A tyrosine on a beta strand, with leucines and a valine nearby and a pair of arginines further across the sheet, marks the binding site on this target, a conserved archaeal protein from Sulfolobus acidocaldarius. An 83-residue minibinder meets it with two helices. All structures and effects on binding described here come from computation, not from experiment.

Target sequence: MTSDLKLLYEGKHICPVCSNNSMWIRQYSYEAPKAGVLLLMVFECESCGYRIRDVKPFEEGKPIKIILKVENEEDLRSILYRSPYANVIIPELGVEALSKEAYQGVITTVEGLLEILLDNMGELCENNGCQDIEKAKKGELPFTLIIEDQSGLSYVESKKASVTQL

Starting binder: GKKTYKFEIDTEKQTANVFEIDENGTVKEEMGGEKLTEEDANELIDIIIEAILDYRKNGYSKEAIDELWDSLFEAMDILLRLQ

Mutations are always in the binder. Each trial is compared with the baseline, the best design up to that point.

## Trial 1: positions 50 and 80

What happens with E50->Y in helix 1 and L80->V in helix 2? Predicted affinity decreases sharply, and both mutations are dropped.

E50 forms a salt bridge with target K34, and L80 rests against target L5. Neither replacement keeps a steady contact, and binder D46 also loses its hydrogen bond to target Y30. Tyrosine lacks the charge and valine may lack the reach, but their effects cannot be separated here.

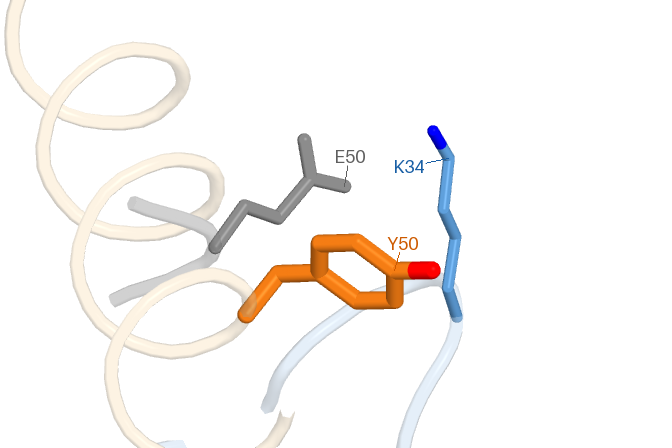
E50->Y near target K34, with the old side chain in gray, the new one in orange and the target in blue. The close-ups each come from a single predicted structure, whose polar contacts are dashed; the text follows the consensus of the predictions, so the two can differ.

## Trial 2: position 45

How does I45->V in helix 1 fare? Computed binding goes up, and V45 enters the baseline.

Valine is one carbon smaller, yet still offers a nonpolar surface to the ring of target Y30. Binder I49 meanwhile loses touch with target L38, so the contacts do not explain the gain.

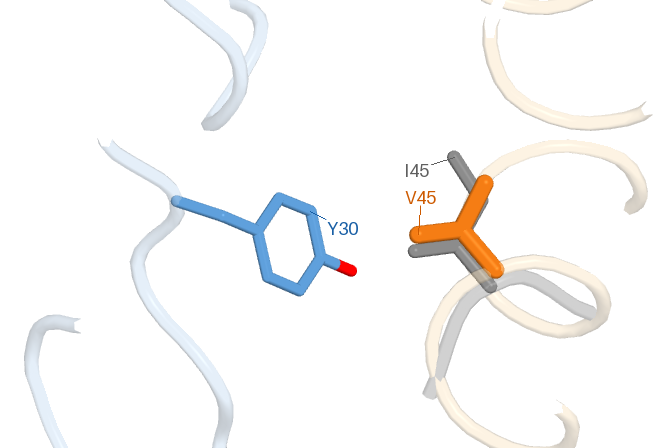
I45->V beside target Y30.

## Trial 3: positions 56 and 79

What follows from R56->N in helix 1 with L79->F in helix 2? A large decrease in predicted affinity leaves the baseline as it is.

R56 pairs with target D54 and hydrogen-bonds to the backbone of V55, while L79 leans on target L5. The mutant docks differently: N56 lies against L5, and F79 has no lasting partner. Short, neutral asparagine cannot replace the salt bridge, which may help set the pose, though the phenylalanine could also be responsible.

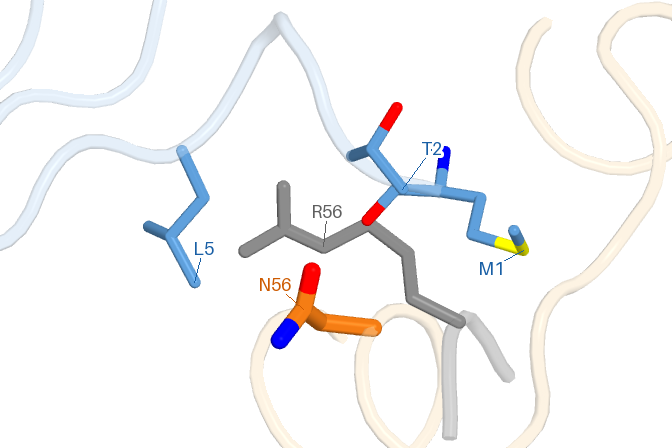
R56->N with target M1, T2 and L5, the old binder overlaid on the new pose.

## Trial 4: position 42

What does N42->K in helix 1 do? Predicted affinity increases, so K42 is carried forward.

The asparagine makes a backbone hydrogen bond with target Y30. Lysine keeps it, lies against target D4 in a salt bridge, and hydrogen-bonds to the backbone of target E31. Its length and positive charge probably suit this acidic edge of the site. Elsewhere, binder I49 trades target L40 for L38, and binder Q83 moves its hydrogen bond from target S3 to the backbone of D4.

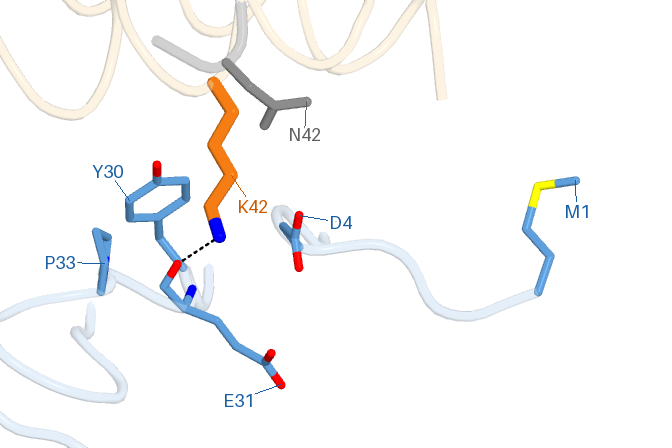
N42->K among target M1, D4, Y30, E31 and P33.

## Trial 5: position 62

Does K62->Q in helix 2 alter the prediction? Computed binding stays about level, and K62 remains.

Neither side chain makes a steady contact with the target, so removing this charge presumably disturbs little at the interface.

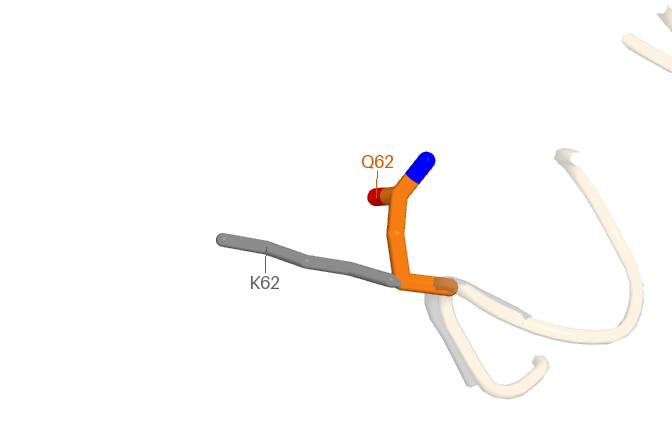
K62->Q, with no target residue close enough to be drawn.

## Trial 6: positions 69 and 76

How do W69->Q and M76->L, both in helix 2, work out? Computed binding goes down steeply, and neither is kept.

The broad ring of W69 covers target R53, D54 and V55, whereas glutamine offers only a hydrogen bond to the R53 backbone. M76 spans target L5, Y28 and L40, and leucine misses Y28. Binder D66 also loses its bonds to R53, and D46 its packing against target Y30.

Binder I52, R56 and L72 settle against V55 without making up the difference. Lost nonpolar coverage is a likely cause, but neither mutation is tested alone.

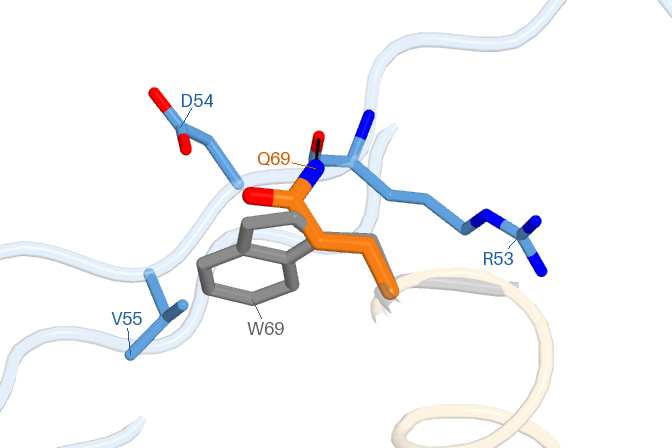
W69->Q with target R53, D54 and V55, the old binder overlaid on the new pose.

## Trial 7: positions 38 and 73

What comes of E38->K in helix 1 with F73->L in helix 2? Predicted affinity increases, and both join the baseline.

E38 has no steady partner, while lysine just grazes target T2 and D4. Leucine keeps the phenylalanine's contact with target V42. A positive charge may sit better near acidic D4, or leucine may fit more comfortably, but the gain can only be credited to the pair.

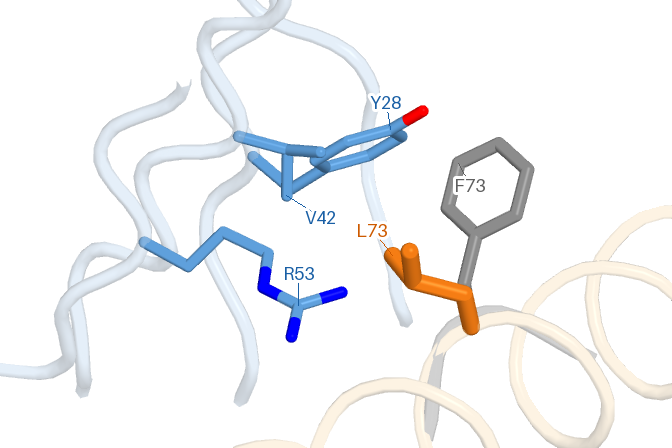
F73->L with target Y28, V42 and R53.

## Trial 8: positions 70 and 80

Where do D70->N and L80->F in helix 2 lead? Predicted affinity is essentially unchanged, so the baseline stands.

The salt bridge from D70 to target R53 becomes a neutral hydrogen bond. The larger F80 extends beyond target L5 to L7 and Y28. Binder D46 stops resting on target Y30, and D66 loses its backbone hydrogen bond with R53. Gains and losses may cancel, or each may be small.

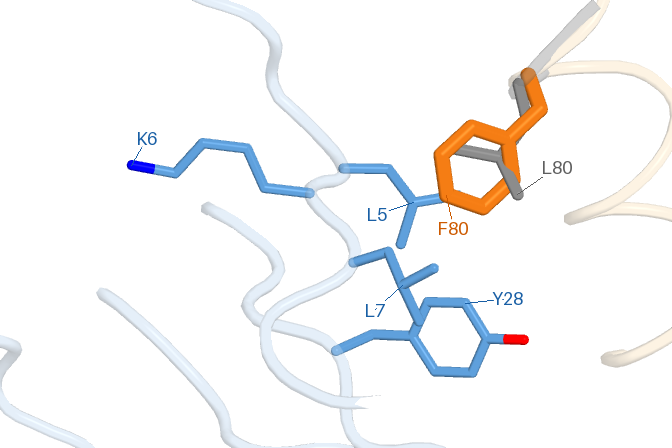
L80->F with target L5, K6, L7 and Y28.

## Trial 9: position 49

What is the effect of I49->V in helix 1? Computed binding hardly moves, and I49 stays.

Isoleucine nestles against target Y30, L38 and L40, while the shorter valine only brushes Y30 and L38. Binder D46 exchanges its packing against Y30 for a backbone hydrogen bond with it. The contacts leave unclear why this looser fit costs so little.

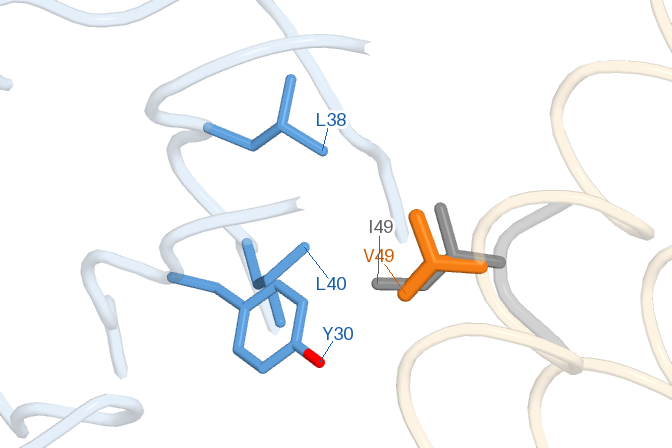
I49->V facing target Y30, L38 and L40.

## Trial 10: position 66

How does the design respond to D66->E in helix 2? Its predicted affinity holds steady, and D66 is retained.

Both acids form salt bridges with target R51 and R53, plus a backbone hydrogen bond with R53. The long, flexible arginines can probably accommodate the extra methylene group.

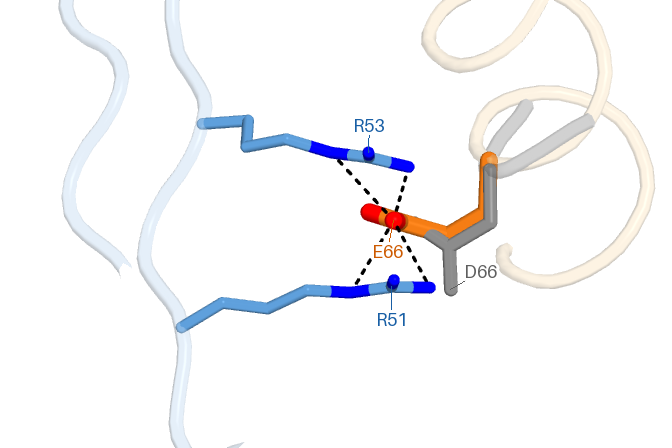
D66->E beside target R51 and R53.

## Trial 11: positions 53 and 66

What happens when L53->R in helix 1 accompanies D66->Q in helix 2? Computed binding goes down heavily, and the pair is discarded.

In the baseline, binder L53 lightly touches target V55, and D66 pairs with target R51 and R53. The mutant cannot be placed reliably, so its contacts are unknown. Removing an acid beside the arginines could hurt, as could putting a charge next to nonpolar V55.

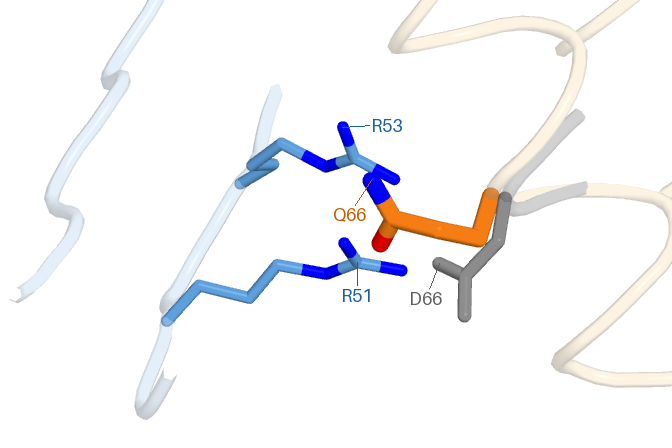
D66->Q with target R51 and R53, the variant overlaid on the earlier design's pose.

## Trial 12: position 46

Does D46->S in helix 1 make a difference? There is no appreciable change in predicted affinity, and D46 stays.

Serine preserves the hydrogen bond to target Y30 but gives up the aspartate's packing against Y30 and P33. Binder K42 adjusts, losing a hydrogen bond to Y30 while gaining contact with P33 and a salt bridge to target D4, which it lacks in the current baseline. A small hydrogen-bonding group seems sufficient at position 46.

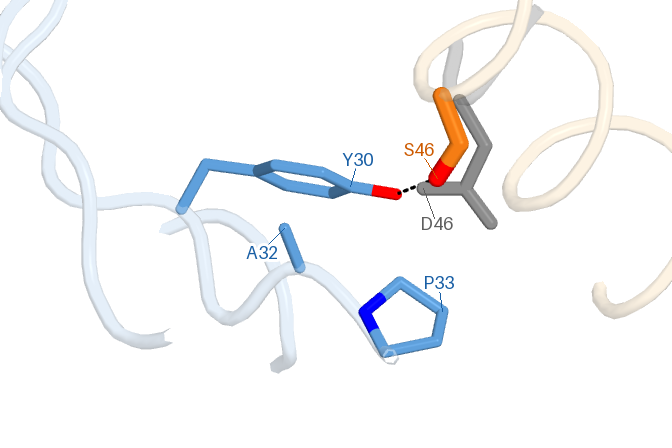
D46->S with target Y30, A32 and P33.

## Trial 13: position 76

What does M76->Y in helix 2 bring? Predicted affinity decreases greatly, and methionine keeps its place.

Tyrosine still meets target L5 and Y28, but loses L40. Binder K42 also loses its hydrogen bonds to target Y30 and E31. New contacts from binder K42 to target T2, R56 to V55 and W69 to L40 do not compensate.

This mutation stands alone, so the loss traces to position 76. Flexible methionine probably follows this patch better than a rigid ring can, and the leucine of trial 6 also covers only part of it.

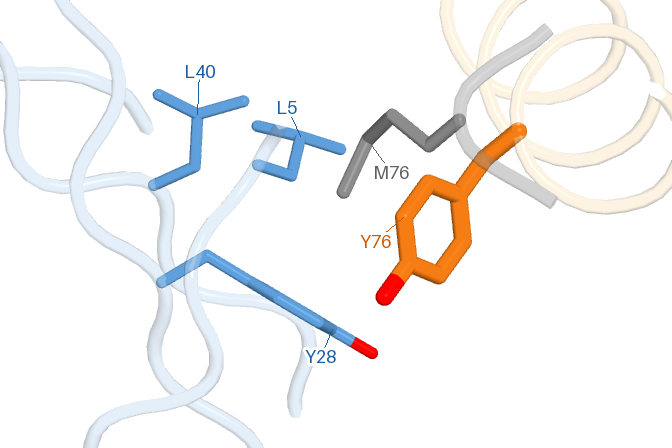
M76->Y against target L5, Y28 and L40.

## Trial 14: positions 52 and 80

How does I52->V in helix 1 combine with L80->F in helix 2? Computed binding is much the same, and neither is adopted.

Either side chain at binder position 52 only skims target V55. As in trial 8, F80 adds target L7 and Y28 to its contact with L5. Wider coverage here again comes with no net predicted gain.

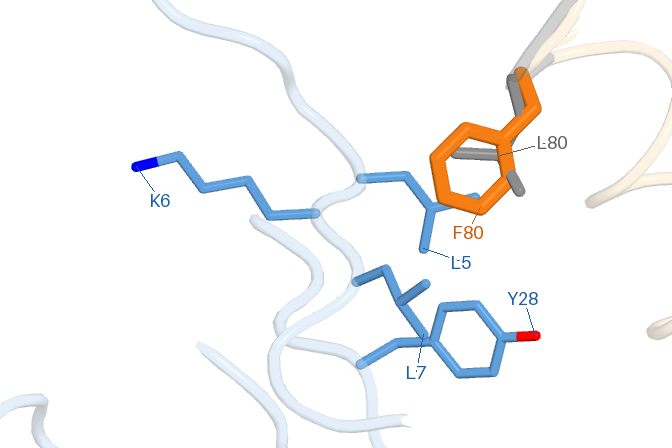
L80->F alongside target L5, K6, L7 and Y28.

## Trial 15: positions 69 and 83

What results from W69->E in helix 2 with Q83->F in the terminal loop? Predicted affinity decreases by a wide margin, so both are set aside.

In the baseline, W69 lies across target R53, D54 and V55, and Q83 hydrogen-bonds to the backbone of target L5. No trustworthy arrangement emerges for the mutant. Glutamate removes the ring and would bring negative charge near D54. Together with trial 6, this suggests that the tryptophan matters, although a second mutation clouds both results.

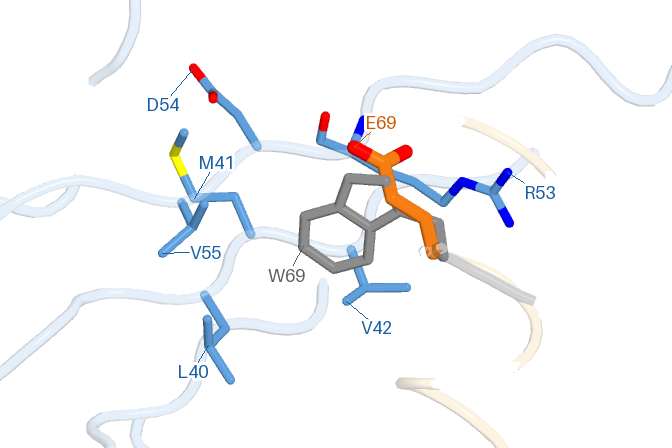
W69->E with target L40, M41, V42, R53, D54 and V55, the variant overlaid on the earlier design's pose.

## Trial 16: position 80

What about L80->Q in helix 2? Computed binding shows no real shift, and L80 remains.

Glutamine lies against target L5 as leucine does, presumably using its methylene groups. Reaching L5 may matter more than being wholly nonpolar, since leucine, phenylalanine and glutamine all manage it, while the valine of trial 1 does not.

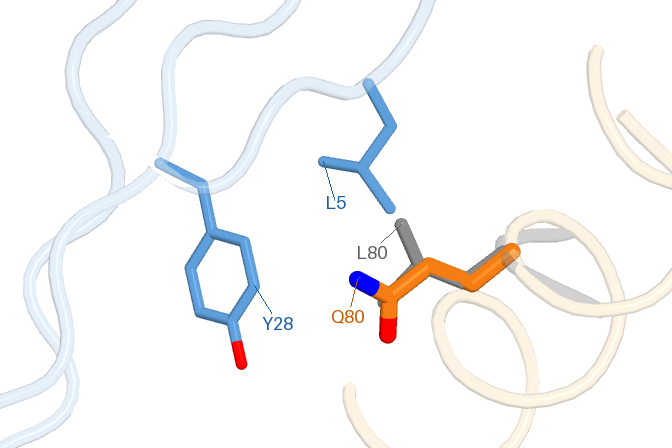
L80->Q near target L5 and Y28.

## Trial 17: position 45

How does V45->L in helix 1 compare? Predicted affinity stays roughly where it is, and V45 is kept.

Leucine maintains the contact with target Y30, though binder K42 loses a hydrogen bond to that residue. Leucine is as large as the original isoleucine, so smaller size alone is unlikely to explain the gain in trial 2.

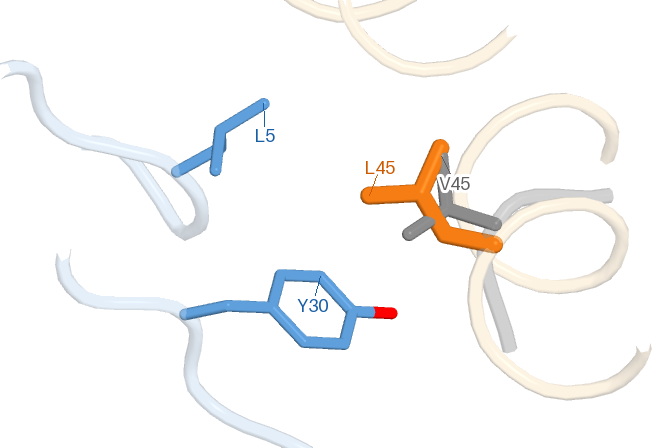
V45->L with target L5 and Y30.

## Trial 18: positions 53 and 80

What is the outcome of L53->F in helix 1 with L80->R in helix 2? Computed binding goes down substantially, and the baseline is unchanged.

Binder L53 normally grazes target V55, and L80 sits against target L5. The mutant takes a different pose, with F53 against target P16, V17 and Y50. R80 meets target L8 and Y9 and hydrogen-bonds to Q27. Extra bulk at 53 or charge at 80 may disfavor the original fit, but the trial cannot tell which.

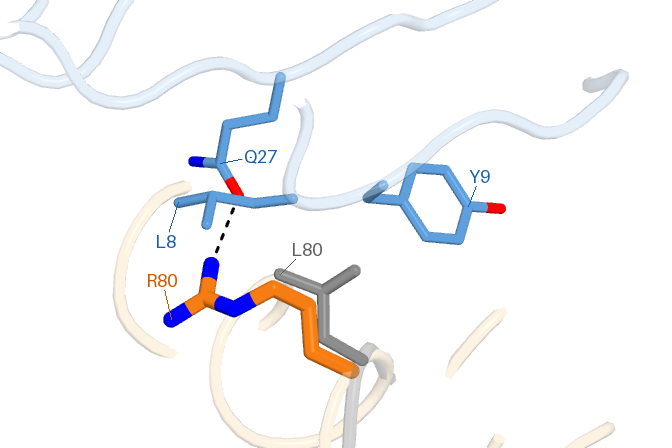
L80->R with target L8, Y9 and Q27, the old binder overlaid on the new pose.

## What this target wants

The best design is the baseline reached in trial 7, carrying E38->K, N42->K, I45->V and F73->L. Its predicted affinity is far higher than that of the starting binder, and its interface is modelled with confidence.

Final binder: GKKTYKFEIDTEKQTANVFEIDENGTVKEEMGGEKLTKEDAKELVDIIIEAILDYRKNGYSKEAIDELWDSLLEAMDILLRLQ

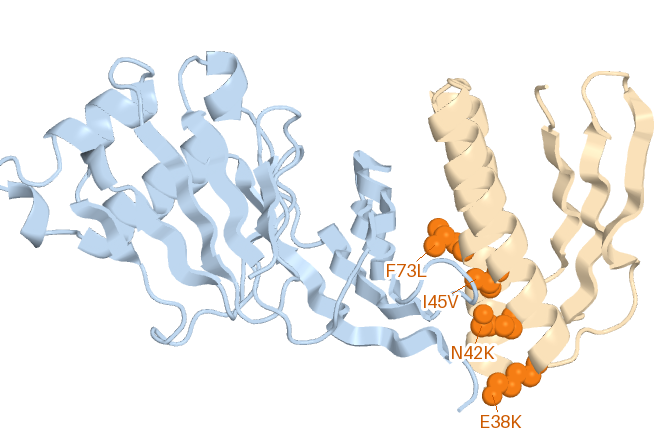
The whole final complex, with the target in pale blue, the binder in pale orange and the side chains that differ from the start as orange spheres.

On helix 1, the predictions favor surrounding target Y30. Binder position 42 prefers lysine to asparagine, and in the final model it hydrogen-bonds to Y30 and the E31 backbone. Valine or leucine suits position 45, a small hydrogen-bonding residue suits 46, and isoleucine or valine suits 49.

On helix 2, they favor flexible methionine at 76 across target L5, Y28 and L40, and, less conclusively, tryptophan at 69 over target R53 to V55. Binder L73 meets target V42, though its benefit is seen only together with K38. Binder L79 and L80 cover target L5, with phenylalanine or glutamine tolerated at 80.

The favored charges complement the target's: either acid at binder position 66 for R51 and R53, and arginine at 56 for D54. Binder D70 also pairs with R53, but its charge appears less essential.

The clearest thing to avoid is tyrosine at 76. Paired mutations also suggest caution about polar replacements for W69, larger residues at 53, and removing the charge at 50, 56 or 66. The predictions favor keeping the central packing and its flanking salt bridges intact over simply adding contacts.